# Mutations in a minibinder against the FtsZ C-terminal domain-containing protein

The target is the cell division protein FtsZ C-terminal domain-containing protein from Pasteurellaceae.

Target sequence, possibly a single domain: MTVDTESFTLLFVENNERDLQLCYQFAKSFQFNCLSVVVLPARGESLHSNCHKWLLDLEKRIDLLIALNKPLQVECMLLKETDLFDAITVIIDLISANNLISVDVEDIKTVSYGAKEIGFYSFEIERKGETISADDVITHLLSKSHKKIKEINGAVISITSDENLLLDEYHMLMESISSLISEDCTIIASTNIKHELGNIIELSIVAAY

Starting binder sequence: LSPRERRNIVLAALEEVWRLNRLVYDAQGSAEYDDLKRQFDAAFANLQAKKEELGVDAEVSKDGSVIHFHQPLPK

Structure prediction before any mutation:
């Protein structure tokens, strides 16, 4: 199966029966060669429980279901509205064919579906001398995720470096993250190459609570 | 500009359309409606201009409730 990472469908649905029907019709039209993402805006009084069967059927036909601000009655990725476009950009980049080690959409769903909240954290680590400092990684992690880091139940981790990322650096990053989160946390990591980074390693975490 | 950069510019323009669409919906019947509608129309025109300028294939429904991005197909 080849996924065209430069082609995707992004559908925004006002959470009512008509818009769900239209979205379902579009989802049936876009078979399997294209990443399909459906976003359900949280419109309070238009949300109703009789949409449950439609949501279940829709989720089976698309790649990723995102709910904004309020959970749905089906498993989905729950995002804060202000994080939506940053999250979409990261997700598409993670699944992109340009990745050295790819994450697929099922990995993202495994970590994020059913979570109470999704957090997005990103920062840069600079190599000091020959390699990265574990203290520096831990300091960044604590400053960005402070009181919530122990509550993480799953994480998708994106490590972006130039072509010279060392195996020891990868292990240092993963050990530093693992030292701060729950032993039971599901972790999925990918690596990406961005040639212009030099001594910088970019770290992005999609955290499921 | 790379395809990724072109996509991200169009996504930023789309985000503004989406934000204003929600504000317009919430402002129905208020004094702010006409001004927000003008801002929405300008953002929608900007999105269409960016799509054309950058060669990104994206479709947006008239009311902005369903948006379909379709990046260039392989030739």
């Amino acid at each position: 199966m080849t996924v065209d990472t430069e082609s995707f469908t992004l559908l925004f649905v006002e959470n009512n029966e008509r818009d769900l029907q239209l979205c379902y019709q579009f989802a049936k039209s876009f078979q399997f060669n294209c990443l399909s993402v459906v976003v359900l805006p949280a419109r309070g009084e238009s949300l109703h429980s009789n949409c449950h069967k439609w949501l279940l059927d829709l989720e089976k036909r698309i790649d990723l279901l995102i709910a904004l601000n309020k959970p749905l009655q089906v498993e989905c990725m729950l995002l804060k509205e202000t994080d939506l476009f940053d999250a979409i950009t990261v997700i598409i980049d993670l699944i992109s064919a340009n990745n050295l080690i790819s994450v697929d959409v099922e990995d993202i769903k495994t970590v994020s579906y059913g979570a109470k909240e999704i957090g997005f954290y990103s920062f840069e680590i600079e190599r000091k001398g020959e390699t990265i400092s574990a203290d520096d990684v831990i300091t960044h992690l604590l400053s960005k995720s402070h009181k919530k880091i122990k509550e993480i139940n799953g994480a998708v981790i994106s490590i972006t470096s130039d072509e010279n990322l060392l195996l020891d650096e990868y292990h240092m990053l993963m050990e530093s993250i693992s030292s701060l989160i729950s032993e039971d946390c599901t972790i999925i990591a990918s690596t990406n190459i961005k040639h212009e980074l030099g001594n910088i390693i970019e770290l992005s975490i999609v955290a499921a609570y | 500009l790379s395809p990724r950069e072109r996509r991200n510019i169009v996504l930023a323009a789309l985000e503004e359309v989406w934000r204003l669409n929600r504000l317009v919906y919430d402002a129905q019947g208020s004094a702010e409606y006409d001004d927000l509608k003008r801002q929405f129309d300008a953002a929608f025109a900007n999105l269409q201009a960016k799509k054309e300028e950058l060669g990104v294939d994206a479709e947006v429904s008239k009311d902005g409730s369903v948006i379909h991005f379709h990046q260039p197909l392989p030739k």

All structures and outcomes described here are computed predictions, unconfirmed by experiment.

## E15K

E15, in the binder's first helix, rests against target F85. Changing it to lysine leaves predicted binding about the same, so the starting design remains the baseline. Lysine keeps the contact, which may depend on the aliphatic stem common to both residues.

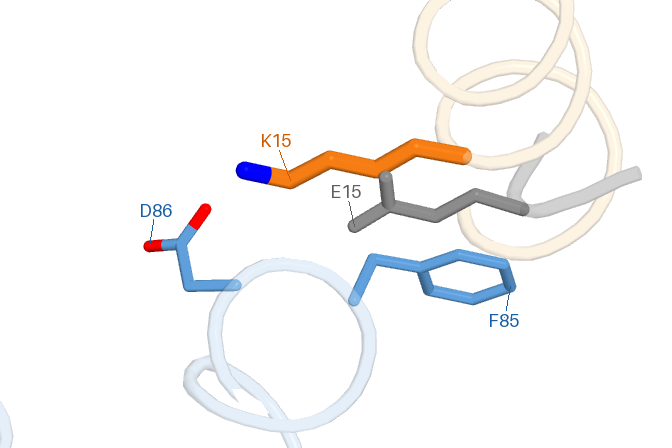
E15K beside target F85 and D86, with the old side chain gray, the new one orange and target residues blue. The close-ups each come from a single predicted structure, whose polar contacts are dashed; a bond that most other predictions lack is treated as absent in the text.

## L11D

Binder L11, one helical turn earlier, lightly touches target F8, L10, F85 and T89. Aspartate here causes a large predicted loss and is not kept. The binder can no longer be placed reliably, perhaps because a short, charged side chain is costly to bury against this mostly nonpolar patch.

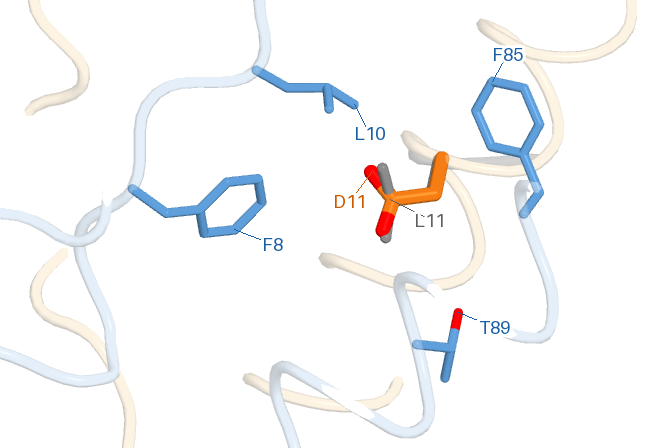
L11D laid onto the earlier design's pose, near target F8, L10, F85 and T89.

## R7L+Y25F+V66I+I67R

In the binder's helix, R7 contacts target F8 and forms a salt bridge with D93, while Y25 lies against target R43. In its second strand, V66 meets target L11 and F26, and I67 grazes target L10, L11 and F12. The variant greatly underperforms in silico and is dropped. Without a dependable pose, the removed salt bridge partner and the new charge at position 67 are only possible causes.

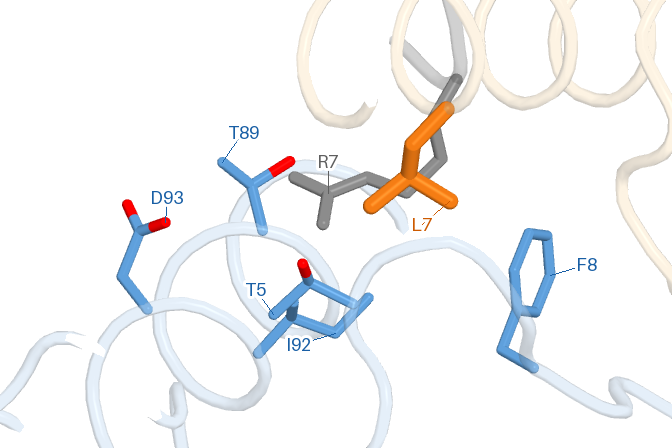
R7L with target T5, F8, T89, I92 and D93.

## R4H+W18Y+H68F+Q71I

Binder R4 pairs with target D93 but lies near the like charge of K194, and binder W18 covers target F12, L68, E81, L84 and F85. On the binder's second strand, H68 hydrogen-bonds to target T9, and Q71 touches target E6 and S7. The modelled interface improves greatly, and this variant becomes the baseline.

The pose shifts. H4 has no stable contact, while Y18 meets target F12, L40 and F85 and hydrogen-bonds to E81. F68 reaches target T9, L11, F26 and F32, and I71 reaches target F8, L10 and I92. New backbone hydrogen bonds join binder I71 to target F8 and binder I67 to target F12. Strand pairing reinforced by nonpolar side chains probably explains the gain, though no single mutation can be credited.

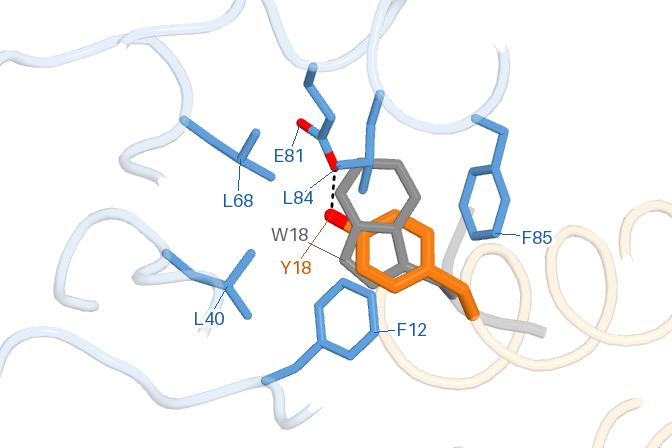
W18Y among target F12, L40, L68, E81, L84 and F85.

## R22E

Binder R22 forms a salt bridge with target E14, touches L40 and sits near the positive R43. Reversing its charge is predicted to diminish binding sharply, so arginine stays. Glutamate does pair with target R43, but it gives up E14 and approaches E81. With two acidic neighbours, this site appears better served by a hydrogen-bond donor than by another acid.

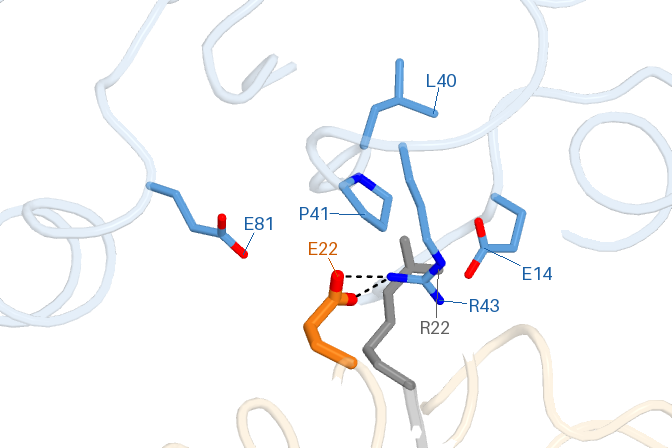
R22E with target E14, R43 and E81.

## L11F+E15D+Y25F+F69L

Binder L11 now contacts target T89 and I92, E15 meets target F85, and Y25 meets target E14 and R43. Binder F69 lies against target L10 and F12. A large predicted loss follows, and the baseline stands.

L69 retains a backbone hydrogen bond to target L10 but loses both side-chain contacts, and F25 loses target E14. F11 adds target I88, and D15 stays on target F85. Thinner packing along the strand may contribute, although the four effects cannot be separated.

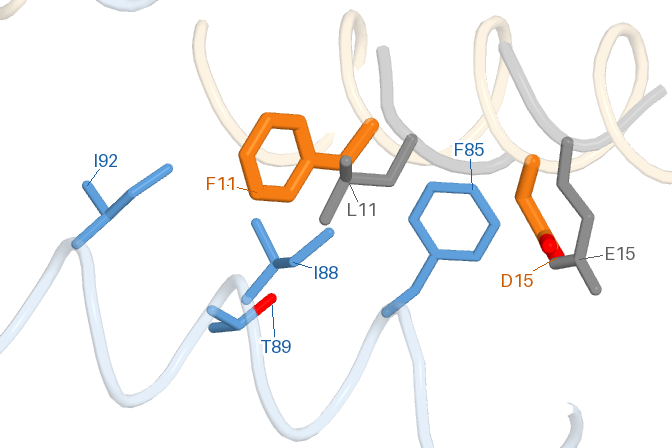
L11F+E15D beside target F85, I88, T89 and I92.

## L11F+L14A+E15D+D63K

The same mutations at binder positions 11 and 15 now accompany changes to L14, which skims target F85, and D63, which forms a salt bridge with target R18. The combination is expected to reduce affinity and is set aside.

F11, A14 and D15 all touch target F85, while binder Y18 loses that contact and its hydrogen bond to target E81. K63 rests on target L22 without the salt bridge, and binder R22 parts from target E14. These polar losses may outweigh the added packing.

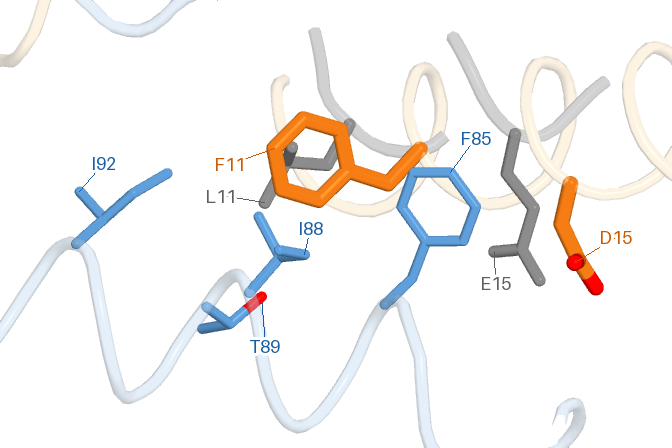
L11F+E15D with target F85, I88, T89 and I92.

## Y18F+R22Q+I67V+K75G

Binder Y18 hydrogen-bonds to target E81, R22 pairs with target E14, I67 lies along target F12, and the terminal K75 brushes target E6. This variant underperforms by a wide margin in silico and is discarded. It yields no trustworthy pose. Removing both the tyrosine hydroxyl and the arginine charge could leave the target's two glutamates poorly partnered.

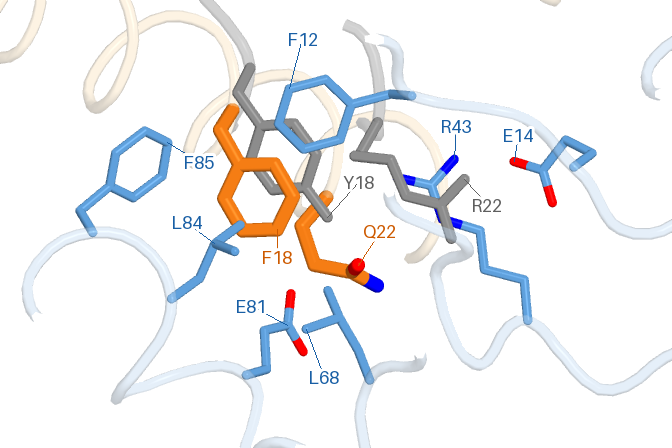
Y18F+R22Q near target F12, E14, R43, E81 and F85.

## K75R

Here binder K75, with its marginal contact to target E6, changes alone. Predicted binding is essentially unchanged, and lysine is retained. Arginine only grazes target N98, suggesting that the last residue contributes little.

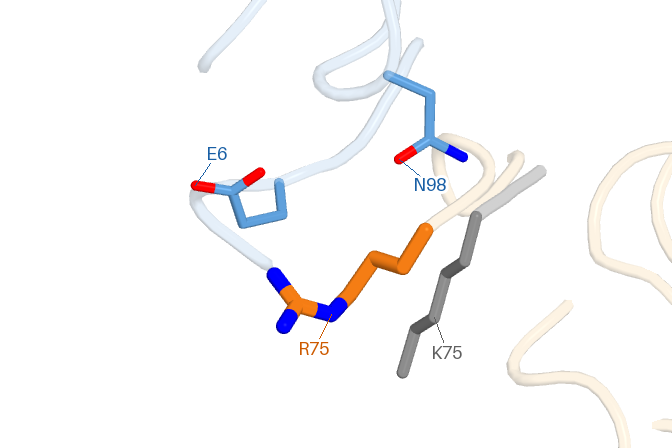
K75R near target E6 and N98.

## Y25L+D26Y+I71E+K75H

Binder Y25 contacts target E14 and R43, and binder D26 forms a salt bridge with that arginine. I71 sits among target F8, L10 and I92, with K75 at the periphery. The modelled interface deteriorates severely, and none of the mutations is kept.

E71 makes only glancing contacts, and the backbone hydrogen bonds from binder positions 67, 69 and 71 disappear. Y26 still hydrogen-bonds to target R43, but L25 and H75 touch little or nothing. A charge in the nonpolar site at position 71 plausibly disrupts the strand pairing.

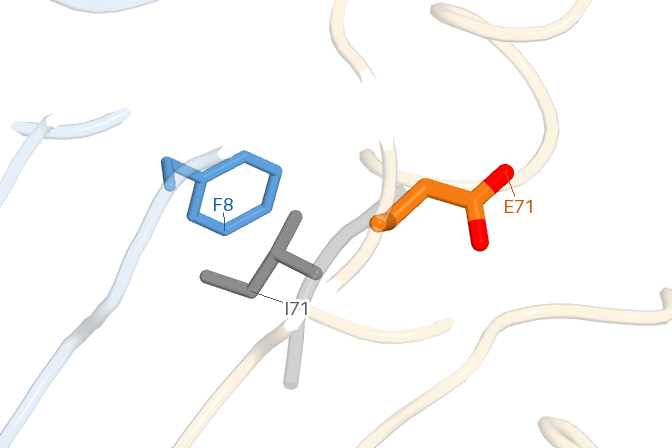
I71E beside target F8, with the old binder laid onto the new pose.

## L11S+L14F+Y25E+L73Y

On the binder's helix, L11 meets target T89 and I92, L14 skims target F85, and Y25 meets target E14 and R43. In its tail, L73 bonds to the backbone of target E6 and touches S7, I92 and I95. The predicted loss is large, leaving the baseline in place. No reliable pose is available to explain it, though serine, like aspartate earlier, makes position 11 polar.

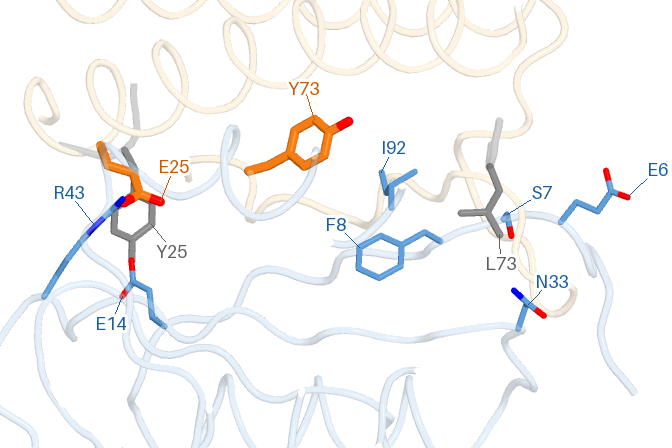
L73Y+Y25E laid onto the earlier design's pose, near target E6, S7, E14, R43 and I92.

## P74E

P74, in the binder's tail, lies against target I92 and S96. Glutamate here is predicted to boost binding and joins the baseline.

E74 itself scarcely reaches target S96, so its own contacts do not explain the gain. Elsewhere, binder L14 settles onto target F12 and F85, and Y25 gains a hydrogen bond to target N16. Removing the rigid proline may let the binder seat itself differently.

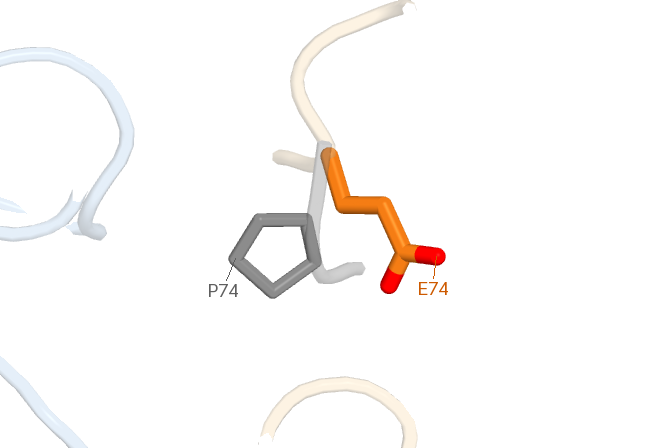
P74E, with the old binder laid onto the new pose and no target residue close enough to draw.

## L11M+E15I+D63Y+V66F

Binder L11 now only skirts target F85, I88, T89 and I92, while E15 rests on target F85. Binder D63 pairs with target R18, and V66 contacts target V13, D19 and L22. In silico the variant roughly matches the baseline, which is retained.

M11 and I15 both engage target F85, while Y63 and F66 reach target L22 and F26. The extra nonpolar contact may be offset by losing the salt bridge to target R18 and the bond between binder Y18 and target E81.

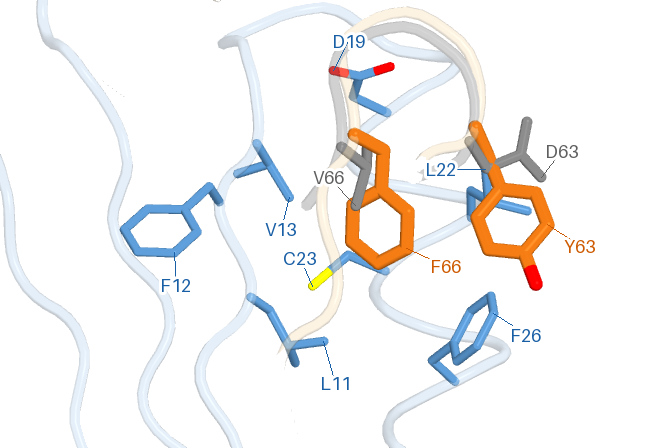
V66F+D63Y among target L11, V13, D19, L22, C23 and F26.

## E15N+D63A+G64M+I71V

Binder E15 touches target F85, D63 pairs with target R18, G64 lies just within reach of that arginine, and I71 runs alongside target F8. These mutations are expected to reduce affinity greatly and are not adopted. The pose is too uncertain to interpret, but losing the salt bridge while trimming the strand's nonpolar surface may be responsible.

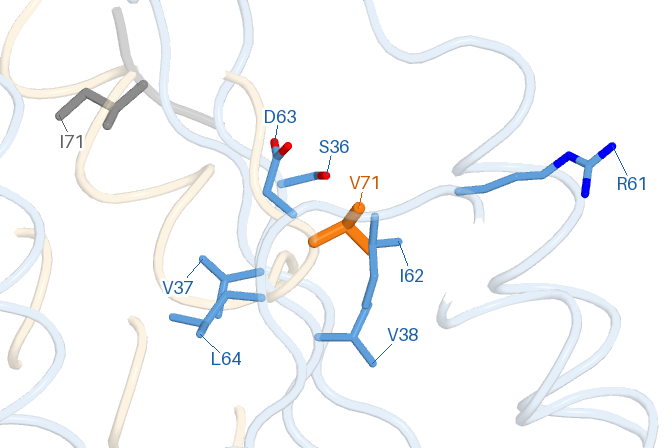
I71V laid onto the earlier design's pose, with target S36 to V38 and R61 to L64.

## L11I+H70M+L73M+K75L

Binder L11 and K75 make only faint contacts. H70 hydrogen-bonds to target T9, and L73 lies along target T5 to F8 and touches S96. The variant underperforms in silico and is not carried forward.

M70 touches target S7 but lacks the bond to T9, M73 preserves most of leucine's contacts, and L75 has no stable partner. I11 meets target F85, while binder L14 leaves target F12 and F85. The missing hydrogen bond or the altered helix packing could account for the loss.

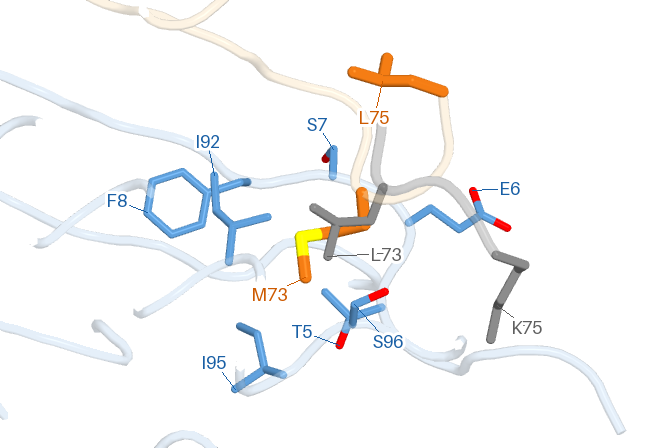
L73M+K75L near target T5 to F8, I92, I95 and S96.

## R22H+D26Q+S65N+L73N

Binder R22 now bridges target E14 and E81, D26 pairs with target R43, S65 hydrogen-bonds to target D19, and L73 follows the target's N-terminal segment. Predicted binding holds about level, and the baseline is unchanged.

H22 hydrogen-bonds to target E14 and R43, N65 to target D19, and N73 to target S7, while Q26 hardly reaches target R43. Hydrogen bonds seem to compensate for the lost salt bridges and packing.

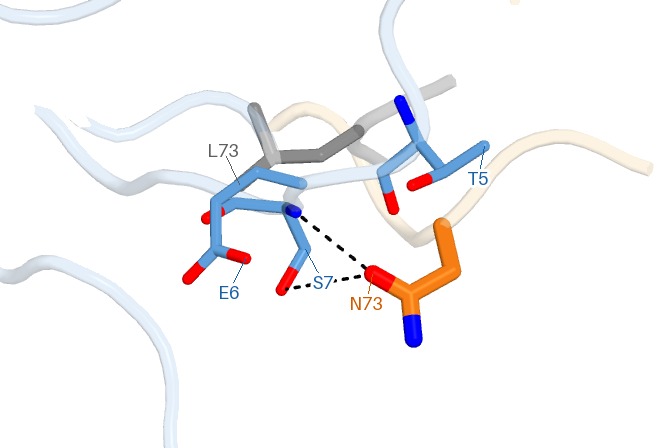
L73N beside target T5, E6 and S7, with the old binder laid onto the new pose.

## E15K+Y18H+D63E+P72V

Binder E15 and Y18 share target F85, and Y18 also contacts target F12, E81 and L84. D63 pairs with target R18, and P72 brushes target E6 and S7. There is no clear predicted gain or loss, so the baseline stays.

H18 keeps target F12, F85 and the hydrogen bond to E81, suggesting that another polar ring can stand in for tyrosine. E63 touches target L22 without the salt bridge, while K15 and V72 keep their predecessors' contacts.

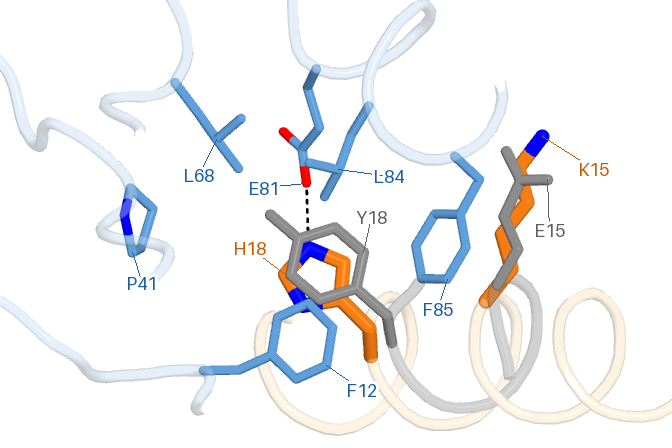
Y18H+E15K with target F12, E81, L84 and F85.

## E15K

Binder E15, still against target F85, again changes to lysine alone. This time the modelled interface deteriorates, and glutamate is kept.

K15 maintains the contact, but binder L14 loses target F12 and F85, and Y25 loses its bond to target N16. The cost therefore appears indirect, and a mutation that was neutral in the starting design need not stay neutral in a different pose.

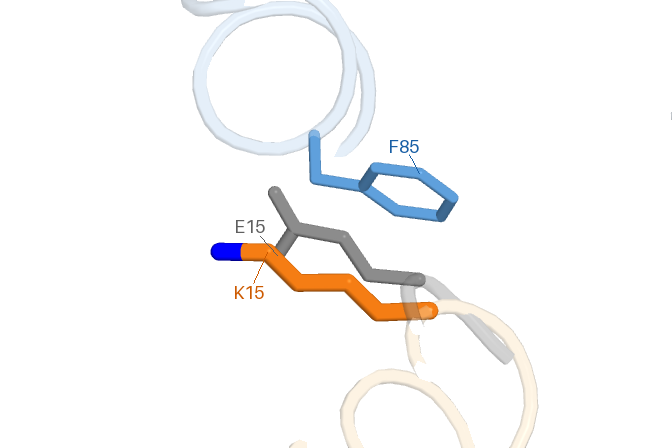
E15K beside target F85.

## R4H+W18Y+H68F+Q71I+P74E: the final design

The best design overall carries these five mutations. It far outperforms the starting binder in silico, and its interface is predicted with confidence.

Final binder sequence: LSPHERRNIVLAALEEVYRLNRLVYDAQGSAEYDDLKRQFDAAFANLQAKKEELGVDAEVSKDGSVIFFHIPLEK

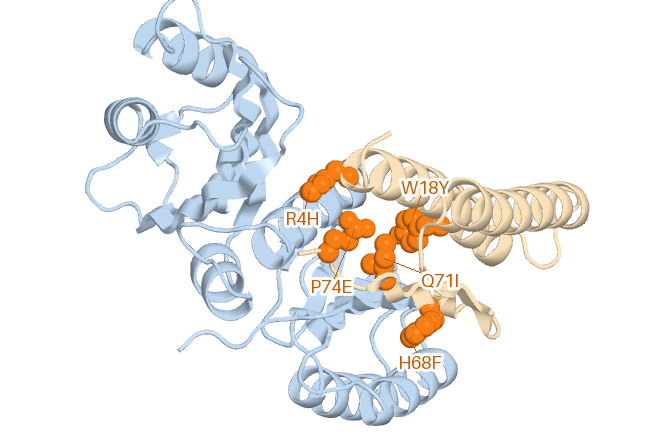
The whole final complex, with the target pale blue, the binder pale orange and side chains that differ from the start as orange spheres.

The predictions favor a binder that pairs with the target's N-terminal strand. Binder I67, F69, I71 and L73 form backbone hydrogen bonds with target F12, L10, F8 and E6, respectively. Nonpolar side chains at positions 66 to 69 and 71 suit this surface, with a hydrogen-bonding residue at 70 for target T9.

On the binder's helix, they favor aliphatic residues at 11 and 14 and a polar aromatic ring at 18 that covers target F12 and F85 while bonding to E81. Position 22 suits a hydrogen-bond donor for target E14, and Y25 and D26 complement target R43. Binder D63 pairs with target R18, although some combinations give up that salt bridge, or the one at 26, without predicted cost. In the tail, glutamate is preferred to proline at 74.

The clearest things to avoid are aspartate at 11, glutamate at 22 and, in the final pose, lysine at 15, each a predicted loss on its own. Charged or smaller side chains at 67, 69 and 71 also look unfavorable, though that evidence comes only from variants with several mutations.